The surface this antibody Fv covers on the ferredoxin component of the naphthalene 1,2-dioxygenase system is mostly strands and loops, with exposed aromatic rings and several glutamates.

Target sequence: MSWIGVCDAEQVQEDFPYSGNIDGKEIGIYLIDGEYYALEDVCPHAYALLSQGFVEDGKVECPLHEAVFDVKTGQCLHGPGGRNLNRYPVRVYDNQIQITFIEENVA

Starting Fv: VH: QVQLVQSGAEVKKPGASVKVSCKASGYTFTDYFMHWVRQAPGQGLEWMGYIMPSRGRTKYAQNFQDRVTMTRDTSISTAYMELSRLRSDDTAVYYCARDNKDYGVLVLVYWGQGTTVTVSS VL: DIVMSQSPSSLSASVGDRVTITCKSSQSLYLSAYKNNALAWYQQKPGKSPKLLIYWADKLESGVPDRFSGSGSGTDFTLTISSLQPEDFATYYCQQFRNGATFGQGTKLEIK

Computed backbone of the complex, before any changes:
Amino acid sequence: MSWIGVCDAEQVQEDFPYSGNIDGKEIGIYLIDGEYYALEDVCPHAYALLSQGFVEDGKVECPLHEAVFDVKTGQCLHGPGGRNLNRYPVRVYDNQIQITFIEENVA
Amino acid sequence: QVQLVQSGAEVKKPGASVKVSCKASGYTFTDYFMHWVRQAPGQGLEWMGYIMPSRGRTKYAQNFQDRVTMTRDTSISTAYMELSRLRSDDTAVYYCARDNKDYGVLVLVYWGQGTTVTVSS
Amino acid sequence: DIVMSQSPSSLSASVGDRVTITCKSSQSLYLSAYKNNALAWYQQKPGKSPKLLIYWADKLESGVPDRFSGSGSGTDFTLTISSLQPEDFATYYCQQFRNGATFGQGTKLEIK
Repeated sequence: MSWIGVCDAEQVQEDFPYSGNIDGKEIGIYLIDGEYYALEDVCPHAYALLSQGFVEDGKVECPLHEAVFDVKTGQCLHGPGGRNLNRYPVRVYDNQIQITFIEENVA
Repeated sequence: QVQLVQSGAEVKKPGASVKVSCKASGYTFTDYFMHWVRQAPGQGLEWMGYIMPSRGRTKYAQNFQDRVTMTRDTSISTAYMELSRLRSDDTAVYYCARDNKDYGVLVLVYWGQGTTVTVSS
Repeated sequence: DIVMSQSPSSLSASVGDRVTITCKSSQSLYLSAYKNNALAWYQQKPGKSPKLLIYWADKLESGVPDRFSGSGSGTDFTLTISSLQPEDFATYYCQQFRNGATFGQGTKLEIK
């Protein structure tokens, strides 16, 4: 399992996720209740970045459509189509957010 | 024709609040986000956040999130920005601006005329 | 947060000159899913609101003269005015929209 550096931990705020391209994938990093989460950042329903949307109560809402996803699980809670987001294991190491590309699908 | 018309200039004392309005016309108000951007005298542009008028959802830039409130009244196609606990360095021109969601929600296509807010003792 | 740095801070040029303004970001603005860069350019004349010129680094907004063009990718971007006109006297701002919105500090273009 190889860990890939994404950003410094302070670049991720509760209502302001970090968005980056890591190894060709668009990844959003979220801070929810002191814990970090990594999800795919491209909304499945439209070419929009979820990290530019609205984060509230552990959920993210797509800025272009009313799709809503649980940040902790990647589960689609609301919206057309219903596909869940890919999520990635996250850790903090030496003040750096790191992920691995072994996907964690919603259970 | 899209128009954004803002309320008039304000003079405030430190510690007060200011509420600026932005009346939209020429489009369906609830179809696009409304952003607020300010510009201090002789300085560049600073994005403050946006509101989704249809549902009232907001996203604020980090350095404003504890002092700014963005609201709207869809019955009169008007967005509002309220900044509280004003300081002298909040003296600026405050703009509303509408996105074009086809370009991205943070690309600011139409701008209001600006509202000068002066904070002085 | 993505810092945007513009160069030069100010510039004097004559009508008819080719002018270039550069913008550098502290992080890449490239979005592989869109094959585009999250970068826009605005013009602001004294006492006026900003006006969008360029979006997605190289796409010209409707009604903007084709003497304006944008180029660049990743962290380095350029706005070019191919033949400067008297009405192009203004301050120009780049803006990233990959993570929130951040503007460069501006480049003031003065006509000699």

All structures and effects here come from computation, not experiment. Numbering is sequential along each chain; binder residues carry VH or VL, and the rest are the target's. Each mutant is built on the best design so far, the template.

## Mutant 1: VL 31 and 33

VL Leu31Ile/Ala33Val is predicted to strengthen binding and becomes the template. In CDR-L1, the isoleucine rests against Leu49 as the leucine did, while the valine keeps Val42 and also reaches Tyr47. Covering more of this hydrophobic patch probably helps, though neither substitution is tested alone.

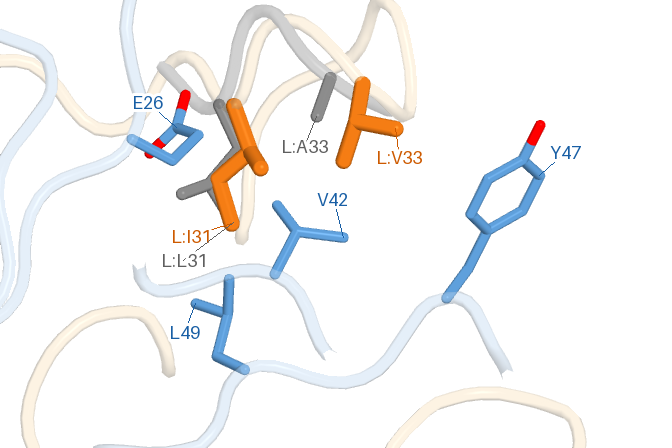
VL Leu31Ile/Ala33Val beside Val42, Tyr47 and Leu49, with old side chains gray, new ones orange and target residues blue. Each close-up shows one of several predicted models, with close polar atoms joined by dashes; the text follows the consensus of the predictions, so the two can differ.

## Mutant 2: VH 52 and VL 99

In the VH Met52Lys/VL Asn99Ser mutant, the modelled hold on the target is stronger, and both substitutions carry forward. The CDR-H2 lysine still lies against Phe54, and adds a salt bridge to Glu66 and a hydrogen bond to the Pro63 backbone. A long chain with a charged tip suits a ring bordered by acids. The CDR-L3 serine gives up a hydrogen bond to the Ser19 backbone and only grazes the target.

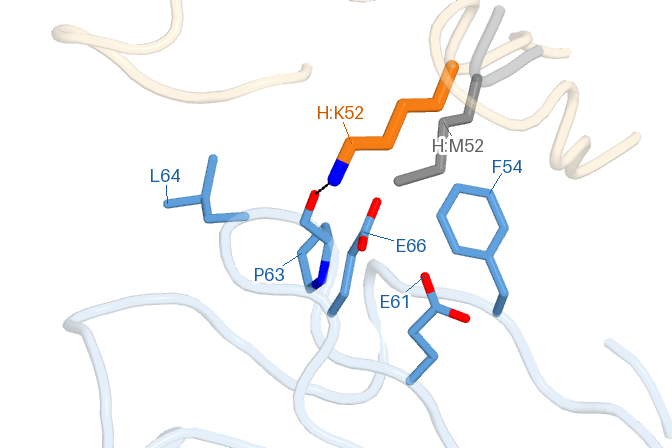
VH Met52Lys with Phe54, Glu61, Pro63 and Glu66.

## Mutant 3: VH 57 and VL 99

The VH Arg57Thr/VL Ser99Phe change hurts predicted binding badly. Threonine in CDR-H2 keeps the Phe54 contact but loses the arginine's salt bridges to Glu56 and Glu61. The phenylalanine settles against Ser19, which seems little return for the lost charge pairing.

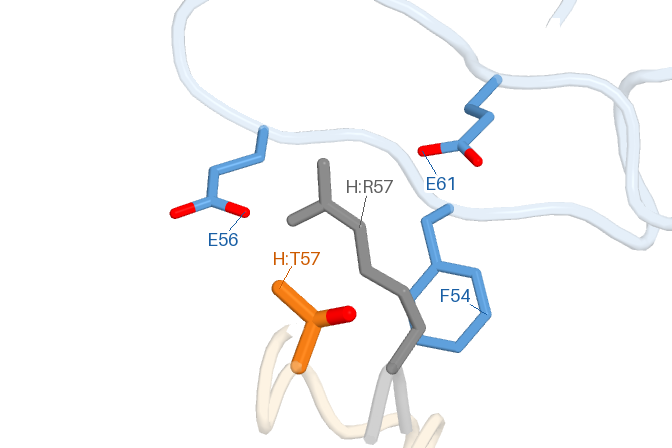
VH Arg57Thr with Phe54, Glu56 and Glu61.

## Mutant 4: VH 50 and VL 98

Versus the template, VH Tyr50Leu/VL Arg98Phe is expected to bind worse. Leucine still meets Phe54 but has no hydroxyl for the Gln52 backbone. In CDR-L3, phenylalanine forfeits the Glu26 salt bridge and the Ser19 hydrogen bond. Either site could account for the drop.

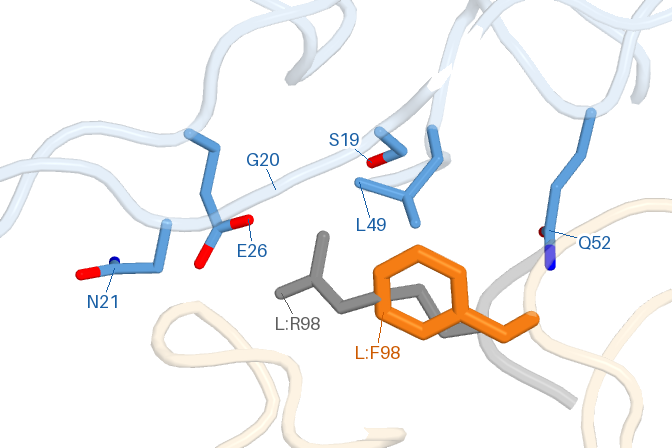
VL Arg98Phe with Ser19, Glu26 and Gln52.

## Mutant 5: VH 33 and VL 34

VH Phe33Leu/VL Tyr34Met leaves predicted binding about unchanged, so the template stays. The CDR-H1 leucine only brushes Phe54 and Pro63, where the ring was packed. Methionine stays against Tyr47 without the tyrosine's hydrogen bonds to the Tyr47 and Ala48 backbone. New polar contacts from VH Lys52, including a Glu61 salt bridge, may compensate.

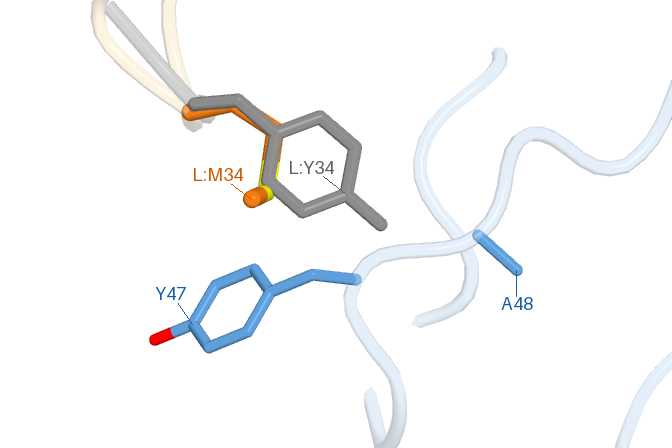
VL Tyr34Met with Tyr47 and Ala48.

## Mutant 6: VL 31 and 100

With VL Ile31Leu/Gly100Asn, the computed hold is weaker. The restored leucine touches Leu49 but not Glu26, which the isoleucine reaches in this template. The asparagine finds no steady partner, and VH Trp47 and VH Lys59 both come away from Phe16. A side chain in place of glycine may disturb the neighbouring packing.

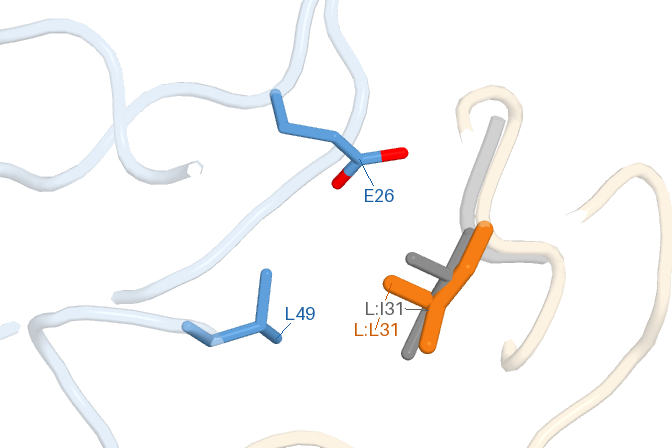
VL Ile31Leu with Glu26 and Leu49.

## Mutant 7: VH 52 and VL 32

The VH Lys52Ile/VL Ser32Arg change severely hurts modelled binding. Isoleucine retains Phe54 but cannot bond to Glu66 or the Pro63 backbone. The arginine reaches Gly24, giving up the serine's side-chain hydrogen bonds to Asn21 and Glu26. Putting a positive charge near a glutamate evidently does not guarantee a salt bridge.

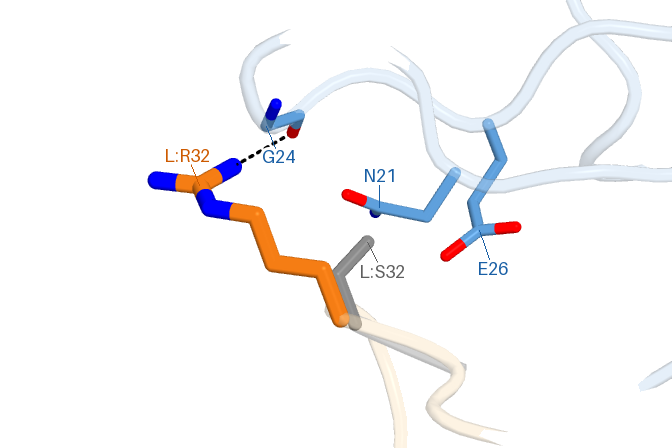
VL Ser32Arg with Asn21, Gly24 and Glu26.

## Mutant 8: VL 32 and 98

Compared with the template, VL Ser32Leu/Arg98Tyr is predicted to bind worse. Leucine keeps only the main-chain hydrogen bond to Glu26. Tyrosine fits against Ser19, Gly20 and Leu49 and bonds to Glu26 and the Asn21 backbone, but makes no salt bridge. Its new contacts apparently do not cover the combined losses.

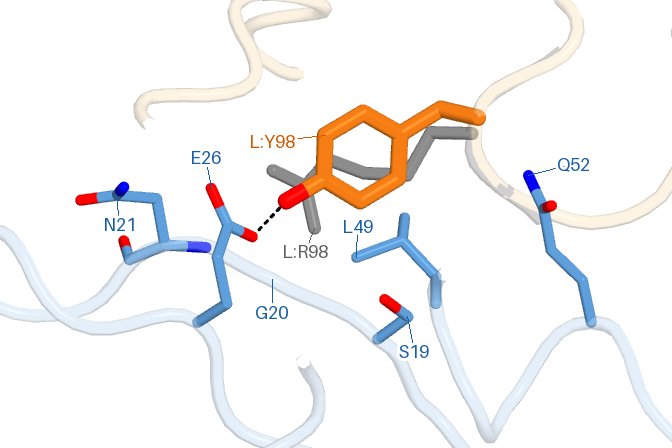
VL Arg98Tyr with Ser19, Asn21, Glu26 and Leu49.

## Mutant 9: VH 99 and 103

VH Asp99Ser/Tyr103Asp strengthens computed binding and becomes the template. Neither CDR-H3 position touches the target steadily, before or after, and VL Tyr34 even loses its bond to the Ala48 backbone. The contacts do not explain this gain.

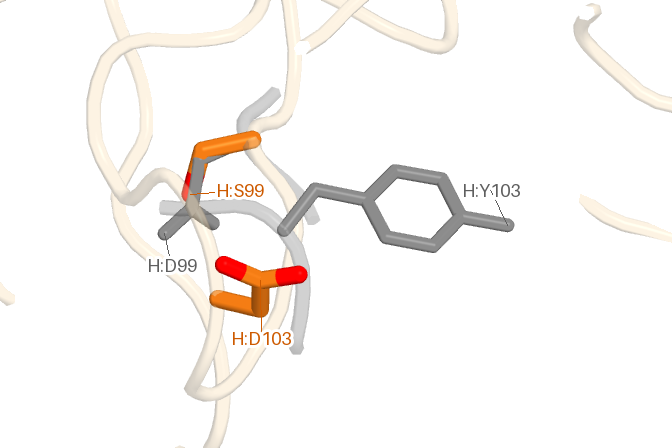
VH Asp99Ser/Tyr103Asp, with no target residue near enough to draw.

## Mutant 10: VH 57 and VL 34

In the VH Arg57Gln/VL Tyr34Gly mutant, the predicted hold is weaker. Glutamine keeps Phe54 and hydrogen-bonds to Glu61, but a neutral amide cannot reproduce the arginine's salt bridges. Glycine removes the bond to the Tyr47 backbone, so both sites may contribute.

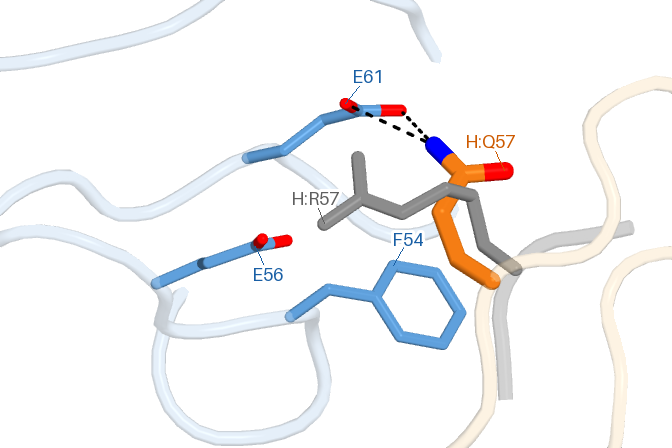
VH Arg57Gln with Phe54, Glu56 and Glu61.

## Mutant 11: VH 106 and VL 98

The VH Leu106Phe/VL Arg98Phe change greatly hurts predicted binding. The CDR-H3 ring meets Gln52 just as leucine did. The CDR-L3 ring spreads across Ser19, Gly20, Asn21, Glu26 and Leu49, but loses the Glu26 salt bridge and Ser19 hydrogen bond. Broad packing seems a poor replacement for polar pairing here.

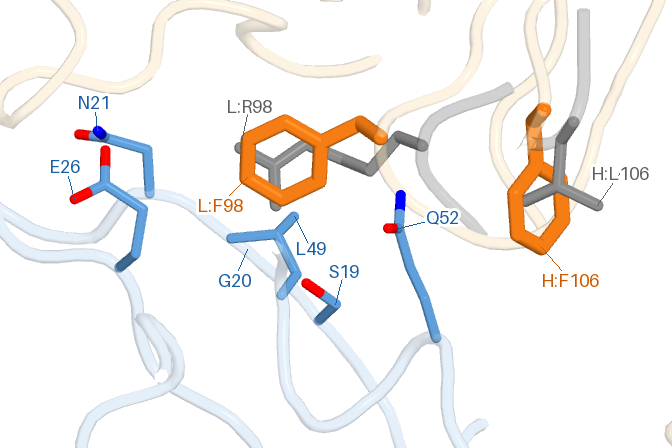
VH Leu106Phe/VL Arg98Phe with Ser19, Glu26, Leu49 and Gln52.

## Mutant 12: VH 57 and 59

Versus the template, VH Arg57Met/Lys59Phe binds worse in the model. Both new side chains lie on Phe54, and the phenylalanine also keeps Phe16. What disappears, and probably matters, is polar: the arginine's bridges to Glu56 and Glu61, and the lysine's hydrogen bonds to the Ser51 and Gly53 backbone.

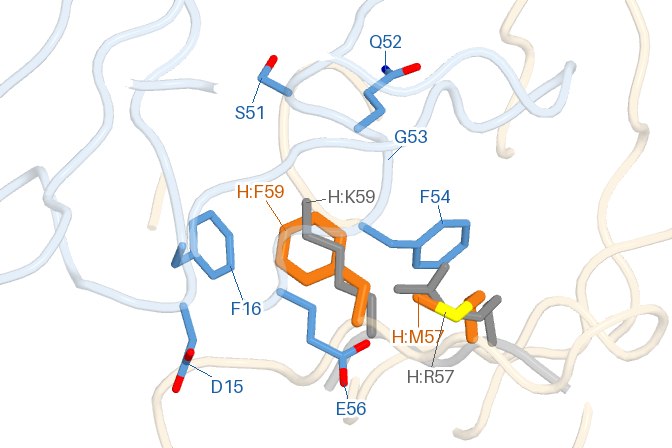
VH Arg57Met/Lys59Phe with Phe16, Ser51, Gly53, Phe54 and Glu56.

## Mutant 13: VH 50 and 59

VH Tyr50Glu/Lys59Tyr sharply weakens predicted binding. The mutant cannot be placed reliably on the target, so its contacts are unknown. The original pair bonds to the backbone from Ser51 to Gly53. Disrupting that while making CDR-H2 more negative beside an acidic surface is a plausible cause.

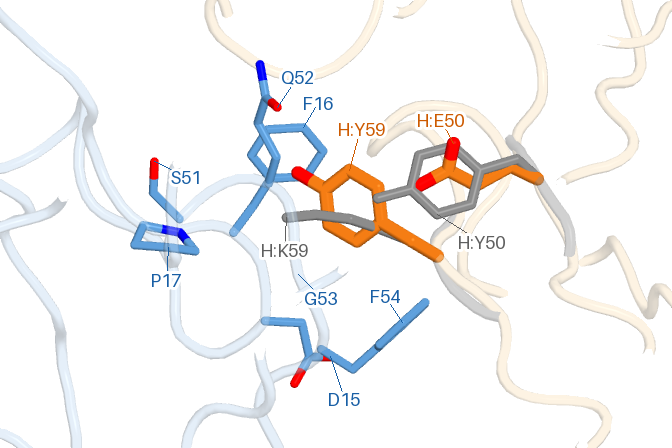
VH Tyr50Glu/Lys59Tyr laid onto the template's pose, with Phe16 and Ser51 through Phe54.

## Mutant 14: VH 33 and VL 98

With VH Phe33Trp/VL Arg98Asn, the modelled hold is far weaker. Tryptophan keeps the contacts with Phe54 and Pro63. The short asparagine loses Ser19, Gly20 and Glu26, leaving only its main-chain bond to Gln52. It is the likelier cause, although the bulkier ring may have its own cost.

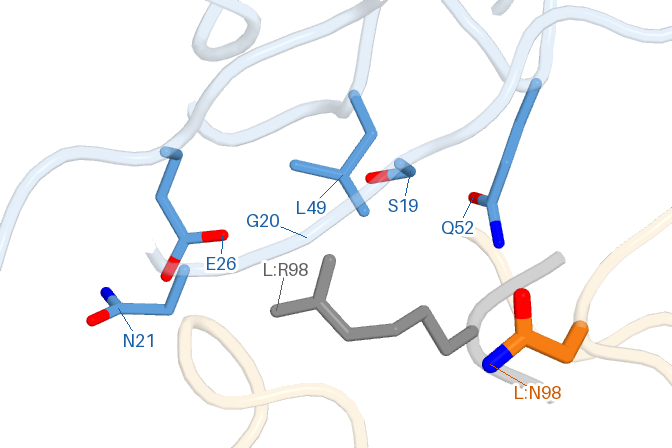
VL Arg98Asn with Ser19, Gly20, Glu26 and Gln52.

## Mutant 15: VL 27 and 98

The VL Gln27Met/Arg98Lys change hurts computed binding heavily. Methionine in CDR-L1 touches Gln11 and Tyr18 but drops a hydrogen bond to the Ser19 backbone. Lysine still engages Ser19, yet misses Gly20 and Glu26. This suggests that arginine's reach and branched tip matter beyond its charge.

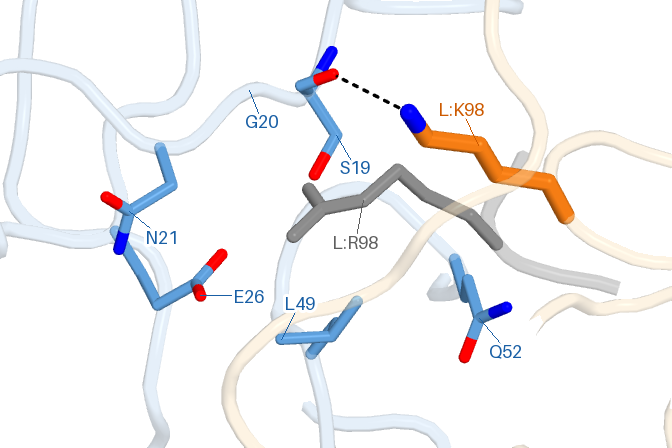
VL Arg98Lys with Ser19, Gly20 and Glu26.

## Mutant 16: VH 57 and VL 99

Against the template, VH Arg57Thr/VL Ser99Lys is expected to bind far worse. Lysine gains packing against Phe16 and a bond to the Gln11 backbone, while threonine again loses Glu56 and Glu61. VH Lys52 picks up Glu61 but releases the Pro63 and Leu64 backbone, so the disturbance appears to spread along CDR-H2.

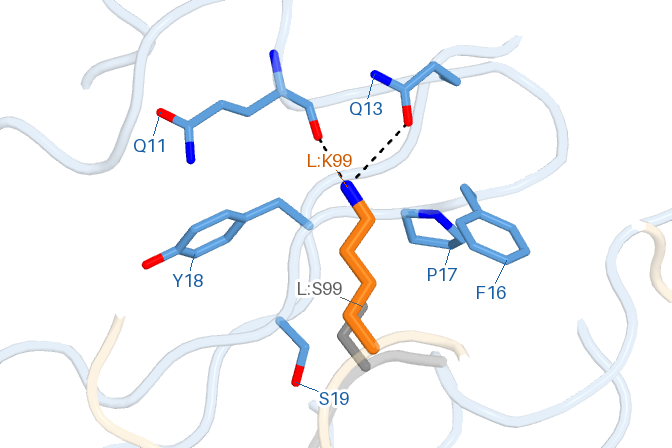
VL Ser99Lys with Gln11, Phe16 and Ser19.

## Mutant 17: VH 55 and 57

VH Arg55Ser/Arg57Thr weakens predicted binding. Serine loses the bridges to Glu61 and Glu66, and threonine those to Glu56 and Glu61. VH Lys52 trades its backbone bonds for bridges to Glu61 and Glu66. That may cushion the loss, which is milder than in the other VH Arg57Thr mutants, though those also alter VL 99.

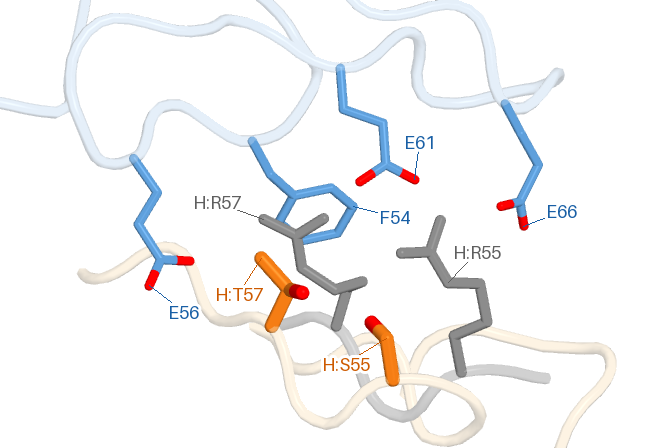
VH Arg55Ser/Arg57Thr with Phe54, Glu56, Glu61 and Glu66.

## What the target wants

The best design is mutant 9, predicted to bind far better than the start. It carries VH Met52Lys/Asp99Ser/Tyr103Asp and VL Leu31Ile/Ala33Val/Asn99Ser.

Final Fv: VH: QVQLVQSGAEVKKPGASVKVSCKASGYTFTDYFMHWVRQAPGQGLEWMGYIKPSRGRTKYAQNFQDRVTMTRDTSISTAYMELSRLRSDDTAVYYCARSNKDDGVLVLVYWGQGTTVTVSS VL: DIVMSQSPSSLSASVGDRVTITCKSSQSLYISVYKNNALAWYQQKPGKSPKLLIYWADKLESGVPDRFSGSGSGTDFTLTISSLQPEDFATYYCQQFRSGATFGQGTKLEIK

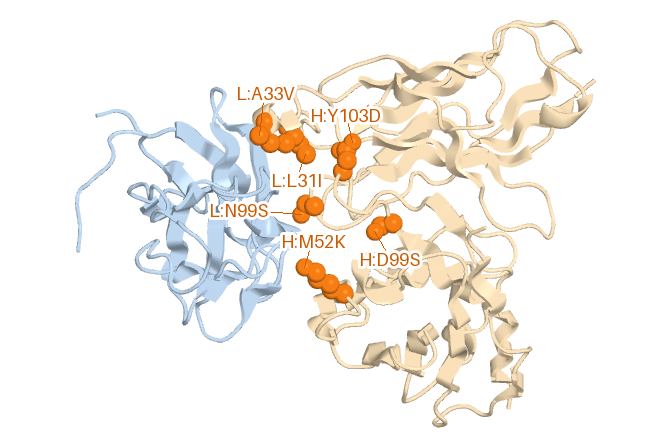
The final complex, with the target pale blue, the binder pale orange and side chains that differ from the start as orange spheres.

Because substitutions come in pairs, preferences at single positions are inferences. The predictions favor long, positive side chains in CDR-H2, with VH Lys52, VH Arg55 and VH Arg57 facing the patch formed by Phe54, Glu56, Glu61 and Glu66. Beside them, they favor VH Tyr50 and VH Lys59, which pack against the target's rings while donating hydrogen bonds to its backbone.

On the light chain, they favor VL Arg98 and the small, polar VL Ser32 around Glu26, plus branched hydrophobic residues at VL 31 and 33 against Val42, Tyr47 and Leu49. VH 33 and VL 34 appear more forgiving, accepting leucine and methionine together. The main things to avoid are trading salt bridges or hydrogen-bond donors in CDR-H2 for neutral packing, replacing VL Arg98 even with lysine, and putting bulky side chains at VL 32 or 99.